Client: My target is a helicase from Pseudomonadota: MLKFKFLLWALTKLLQRAIKKNPGCAKFVNGKSLVFQIRTEDGVGRYFTVANGKIKSAAGLTQKPAFTLSFRNAERGFAILSAKDSKDEFLTGLRTGDLKISGDFVEVMWFQGLTEYLQPAKDPAQVFSRRLASCGCRSSRFGRRGAAWRAGC

The starting design is a 91-residue minibinder: QRSEEELREEIIQLLEYMVLGIEQSGKSVKEVEFSERTVRKIREYLKEAEKMKNKRLERVARIMLGLAKGDDAALEEAKKLLEELEKEEKQ

How does it sit?

Consultant: The binder's first helix lies across a hydrophobic patch, with Tyr17 against the target's Leu91, Leu94, Ile101, Phe105, Val108 and Met109. The following loop and second helix meet the target's Asp104, Val106 and Glu107. All structures here, and all verdicts on binding, are computed rather than measured. Each round is compared with the reference, the best design so far.

Client: What does L20T/R37Y do?

Consultant: Binder Leu20 rests on target Leu94 and Arg95, while binder Arg37 touches target Val106 and forms salt bridges with Asp104 and Glu107. The pair is predicted to weaken binding greatly. The binder shifts, Thr20 loses target Arg95, and Tyr37 keeps its neighbours without the salt bridges. Either loss could contribute.

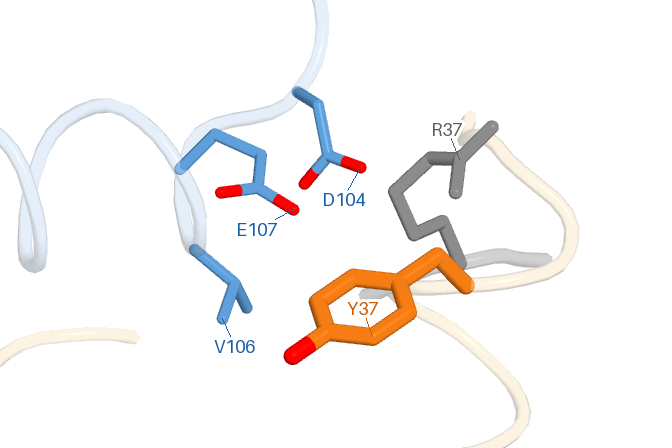
R37Y beside target Asp104, Val106 and Glu107, with the old side chain gray, the new one orange and the target's residues blue. The close-ups each come from a single predicted structure, whose polar contacts are dashed; the text counts only contacts that most of the models share.

Client: And L14F/Q24D?

Consultant: Binder Leu14 touches target Val106 and Met109. Binder Gln24 lies against target Lys100 and hydrogen-bonds to the backbone of Leu94 and Leu99. These edits are predicted to weaken binding sharply, leaving no reliable placement for the binder. Phenylalanine may crowd its site, and aspartate cannot donate hydrogen bonds as glutamine does.

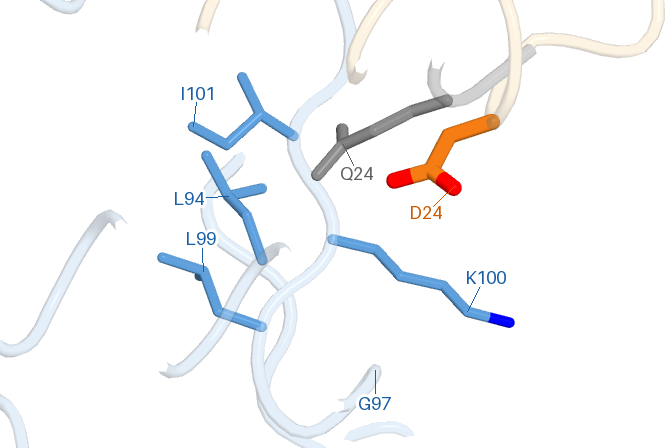
Q24D with target Leu94, Leu99 and Lys100.

Client: What about E10Q/R56K?

Consultant: Binder Glu10 grazes target Met109, and Arg56, in the binder's third helix, has no lasting target contact. The change is predicted to weaken binding. The binder moves, but Gln10 still grazes Met109 and Lys56 stays unengaged, so the contacts don't explain the loss.

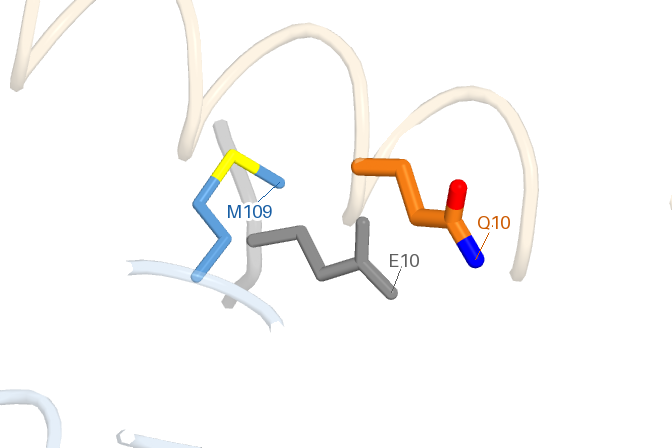
E10Q near target Met109.

Client: How does E10F/G21F/F34S fare?

Consultant: Binder Glu10 only skims target Met109. At target Phe105, binder Gly21 makes faint contact and the loop's Phe34 packs more firmly. Binding is predicted to weaken greatly, and no dependable pose emerges. A ring replacing glycine may not fit, while serine probably removes packing around Phe105.

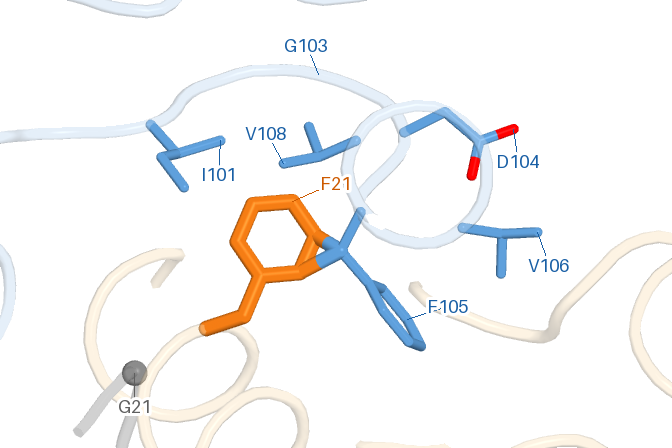
G21F with target Ile101, Asp104 and Phe105.

Client: What happens with R8H/L14M/E84P?

Consultant: Of these binder residues, only Leu14 steadily touches the target, at Val106 and Met109. The set is predicted to weaken binding severely, and the new contacts are too uncertain to read. Proline could disrupt the binder's fourth helix, though the other edits may share the blame.

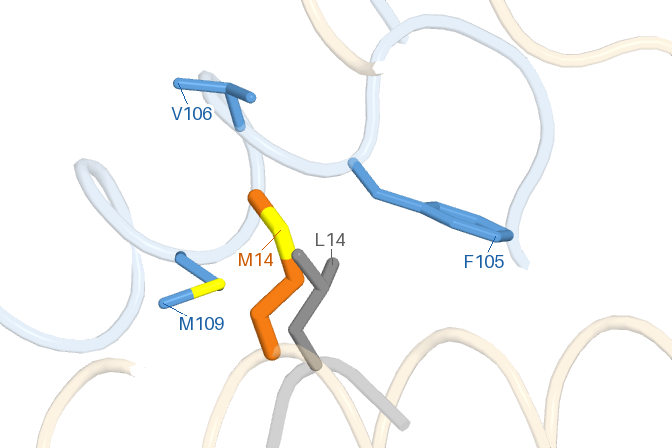
L14M with target Phe105, Val106 and Met109.

Client: And Y17M/F34Y?

Consultant: Binder Tyr17 spans the hydrophobic patch, and binder Phe34 leans on target Phe105. This round is predicted to weaken binding by a wide margin. No trustworthy pose remains. Methionine may fail to replace the broad ring at 17, but the added hydroxyl at 34 could also matter.

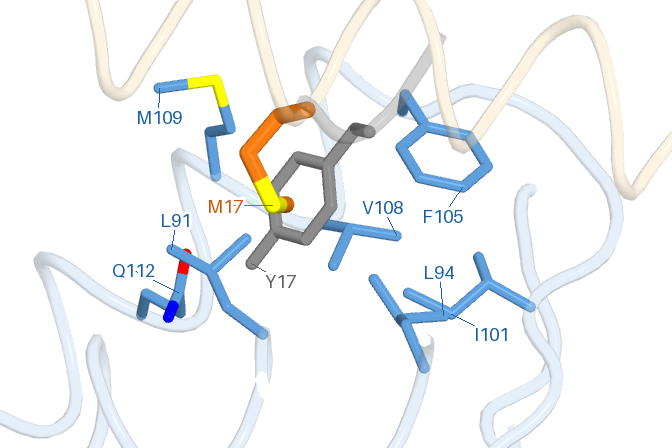
Y17M among target Leu91, Leu94, Ile101, Phe105, Val108 and Met109.

Client: What comes of R56Y/L81M/L85Y?

Consultant: These sit in the binder's third and fourth helices, without persistent target contacts. Together they are predicted to weaken binding. The replacements gain no steady partners, but the binder shifts and its Glu16 loses a salt bridge to target Arg95. An indirect effect through helix packing is plausible.

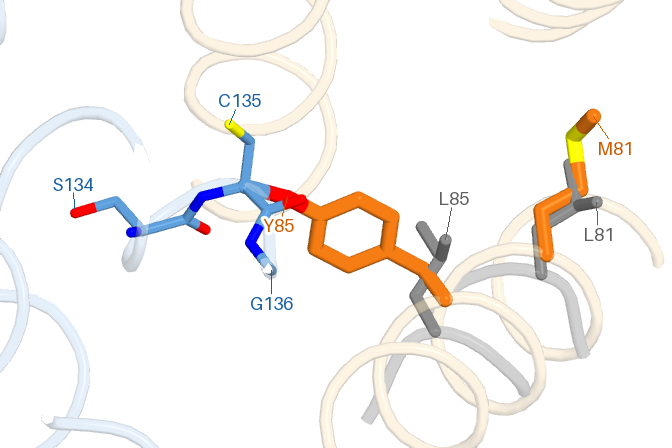
L85Y and L81M with target Ser134, Cys135 and Gly136, the old binder overlaid on the new pose.

Client: How about L20Y/G21T?

Consultant: Binder Leu20 meets target Leu94 and Arg95, and binder Gly21 hardly reaches target Phe105. The pair is predicted to strengthen binding and becomes the reference. Tyr20 keeps both partners, while Thr21 and binder Met18 now pack against Phe105. As the pose adjusts, binder Leu14 leaves target Val106, binder Glu16 loses its salt bridge, and binder Ser35 loses a hydrogen bond to target Asp104. Better coverage of Phe105 may outweigh those losses, though neither edit can be credited alone.

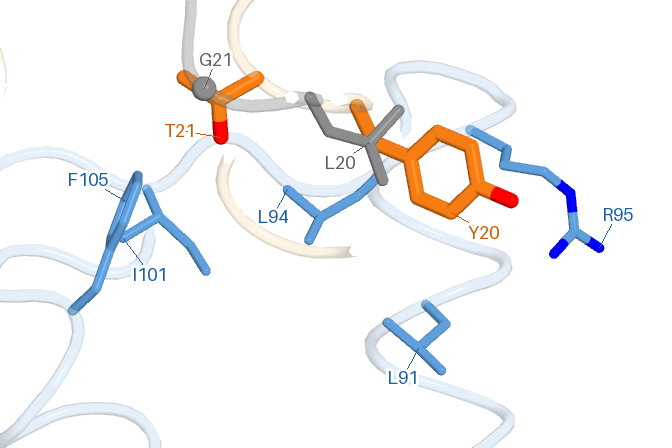
L20Y and G21T with target Leu94, Arg95 and Phe105.

Client: From that reference, what does T38S/Y45H do?

Consultant: In the binder's second helix, Thr38 brushes target Asp104, Phe105 and Val106, and Tyr45 brushes target Met109. The edits are predicted to weaken binding. Ser38 keeps its light contacts, whereas His45 has no steady partner. Smaller side chains may cover the rim less well, but the evidence is thin.

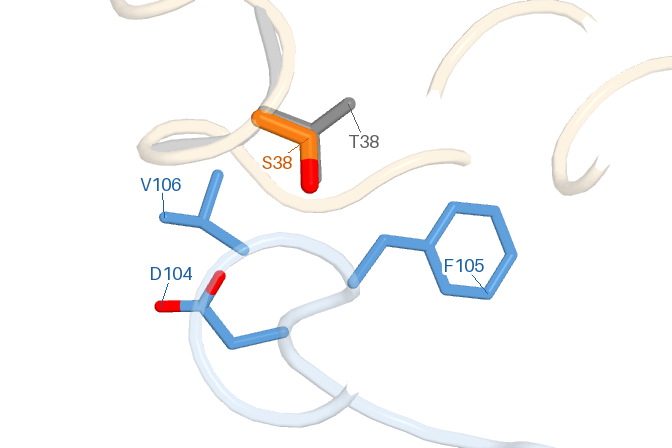
T38S with target Asp104, Phe105 and Val106, the old binder overlaid on the new pose.

Client: And Y17V/Q24I?

Consultant: Binder Tyr17 covers the central patch, and binder Gln24 bonds to the target's backbone. Replacing both is predicted to weaken binding drastically, with no credible docking. Valine probably leaves much of the patch bare, and isoleucine's side chain cannot form hydrogen bonds.

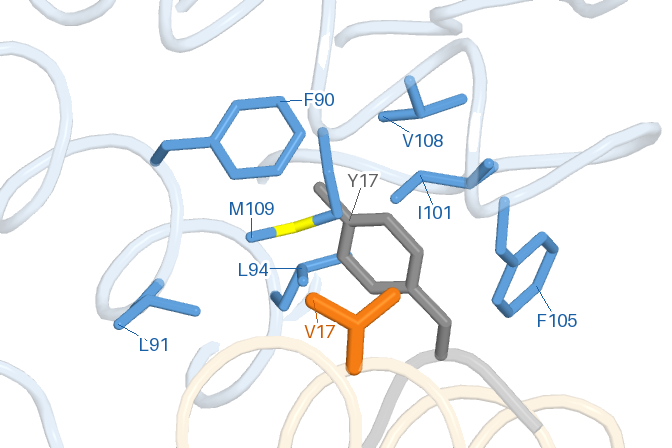
Y17V among target Leu91, Leu94, Phe105 and Met109.

Client: What about E10Y/T21L?

Consultant: In this reference, binder Glu10 rests on target Met109 and binder Thr21 on target Phe105. Here binding is predicted to weaken greatly, and the binder's position is unresolved. Leucine, like phenylalanine earlier, may be too large at 21, although both rounds also put a ring at 10.

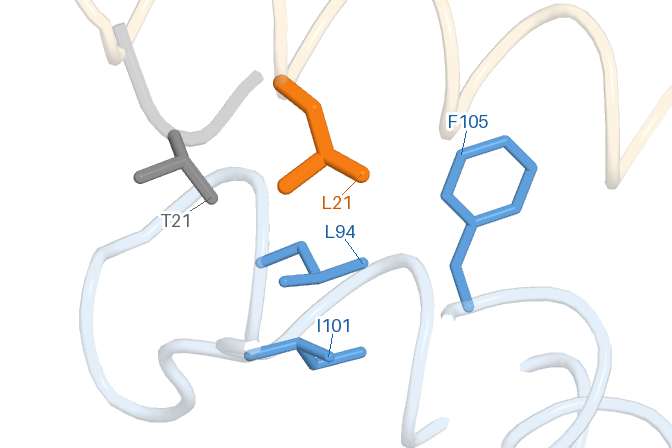
T21L with target Leu94, Ile101 and Phe105.

Client: How does E16M/Q24S compare?

Consultant: Binder Glu16 touches target Leu91, and binder Gln24 still bonds to the backbone of target Leu94 and Leu99. Predicted binding is about unchanged, so the reference stays. In a shifted pose, Met16 keeps Leu91, while Ser24 merely skims target Leu94 and Arg95. Either those backbone bonds are dispensable or methionine compensates for them.

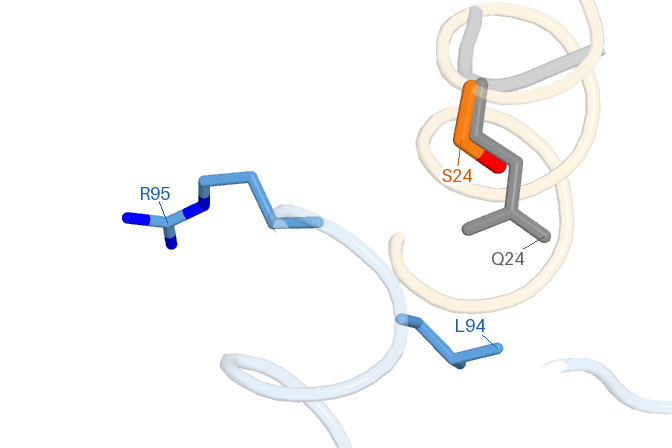
Q24S with target Leu94 and Arg95, the old binder overlaid on the new pose.

Client: And L14H/M18F/Y20I?

Consultant: Binder Leu14 and Met18 share target Phe105, with Leu14 also on Met109, and binder Tyr20 covers target Leu94 and Arg95. The trio is predicted to weaken binding heavily. Without a reliable pose, the causes are guesses: polar histidine on a greasy surface, crowding at 18, or the missing ring at 20.

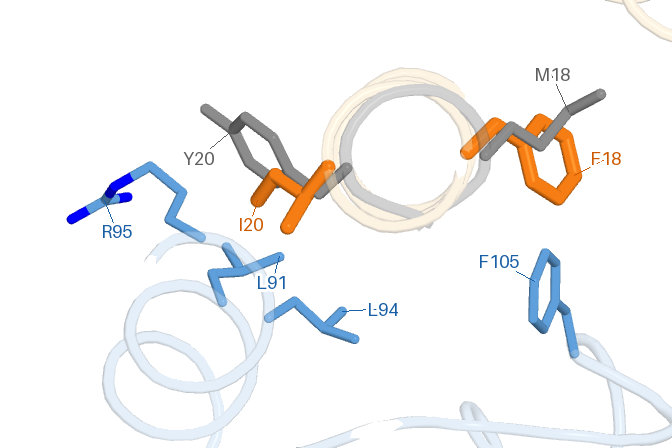
Y20I and M18F with target Leu94, Arg95 and Phe105, the variant overlaid on the earlier pose.

Client: What does E16Q/M18A give?

Consultant: Binder Glu16 lies on target Leu91 and binder Met18 on target Phe105. These edits are predicted to strengthen binding, and both enter the reference. Gln16 and Ala18 keep the same partners, but the binder resettles: its Ser35 and Thr38 gain hydrogen bonds to target Asp104, and Thr38 packs against target Val106. A smaller residue at 18 may let the loop and second helix seat better, though its effect isn't isolated.

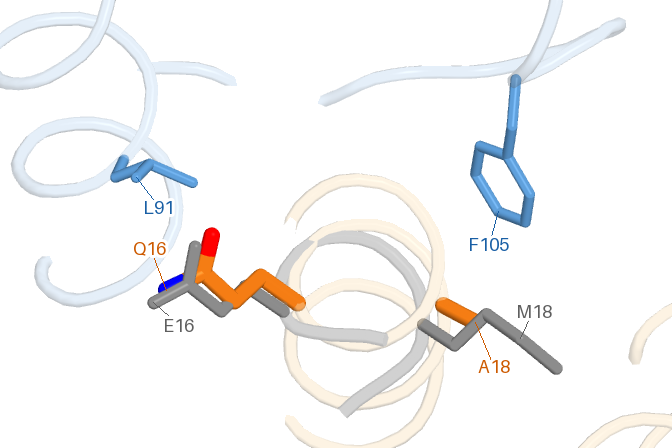
E16Q and M18A with target Leu91 and Phe105.

Client: How about E10T/Y20F/Y45W?

Consultant: Binder Glu10 and Tyr45 lightly touch target Met109, and binder Tyr20 sits on target Leu94 and Arg95. The combination is predicted to weaken binding. Phe20 adds target Leu91, while Thr10 and Trp45 make only glancing contacts. In the altered pose, target Val106 gains a backbone hydrogen bond from binder Thr38 but loses binder Arg37. These mixed changes offer no clear explanation, though the hydroxyl at 20 may matter.

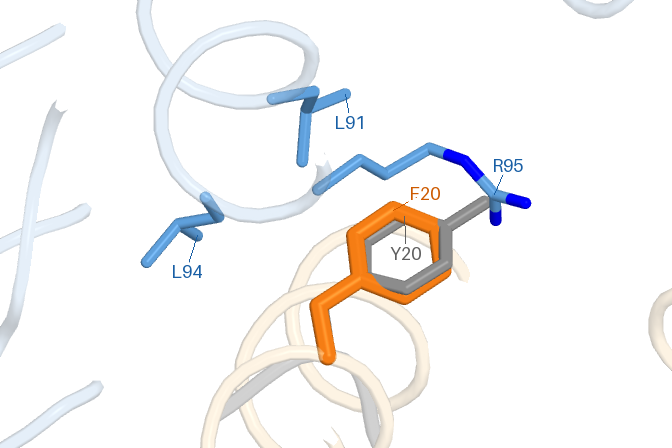
Y20F with target Leu91, Leu94 and Arg95, the old binder overlaid on the new pose.

Client: And Q1N/S35T/R37N?

Consultant: Binder Gln1 has no regular target partner, and binder Ser35 hydrogen-bonds to target Asp104. Binder Arg37 touches target Val106 and forms salt bridges with Asp104 and Glu107. This set is predicted to strengthen binding and becomes the reference. Asn1 stays free, Thr35 keeps the bond to Asp104, and Asn37 hydrogen-bonds to both acids. Short neutral donors appear to suit this acidic edge, though the gain belongs to the three edits jointly.

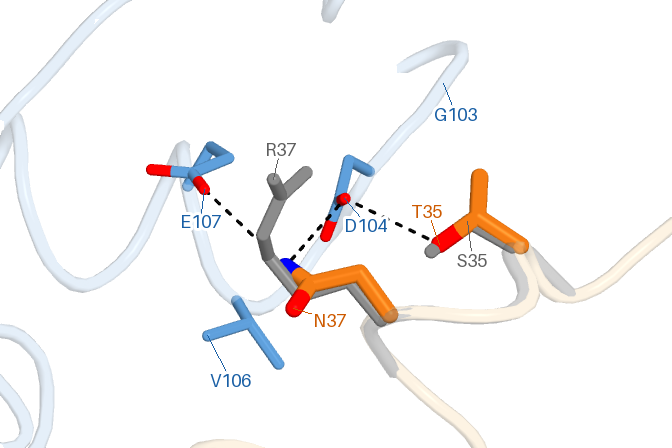
R37N and S35T with target Asp104, Val106 and Glu107, the old binder overlaid on the new pose.

Client: Which design comes out best overall?

Consultant: The one carrying Q1N/E16Q/M18A/L20Y/G21T/S35T/R37N, which together are predicted to strengthen binding greatly over the start: NRSEEELREEIIQLLQYAVYTIEQSGKSVKEVEFTENTVRKIREYLKEAEKMKNKRLERVARIMLGLAKGDDAALEEAKKLLEELEKEEKQ

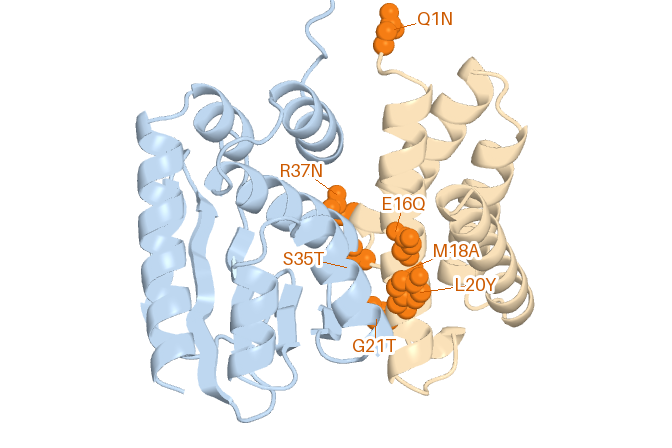
The whole final complex, with the target pale blue, the binder pale orange and side chains that differ from the start as orange spheres.

Client: So what does this target want from a binder?

Consultant: The predictions favor a hydrophobic centre with polar edges. Binder Tyr17 supplies a broad ring for the central patch, while binder Leu14, Ala18, Thr21 and Phe34 surround target Phe105, with small side chains at 18 and 21. Tyrosine is favored at binder position 20, where in the final model it both packs against and hydrogen-bonds to target Arg95. That arginine also forms a salt bridge with binder Glu86.

At the edges, binder Gln13 bonds to target Gln112, binder Gln16 rests on target Leu91, and binder Gln24 reaches the target's backbone, although serine there is tolerated alongside Met16. The binder's Thr35, Asn37 and Thr38 offer neutral hydrogen-bond donors to the acidic stretch at target Asp104 and Glu107.

The predictions disfavor designs that lose the ring at binder position 17, put bulky residues at 21, replace Leu14 or Phe34, place aspartate or isoleucine at 24, or put proline in a helix. Every round combines edits, so these single-position lessons remain inferences.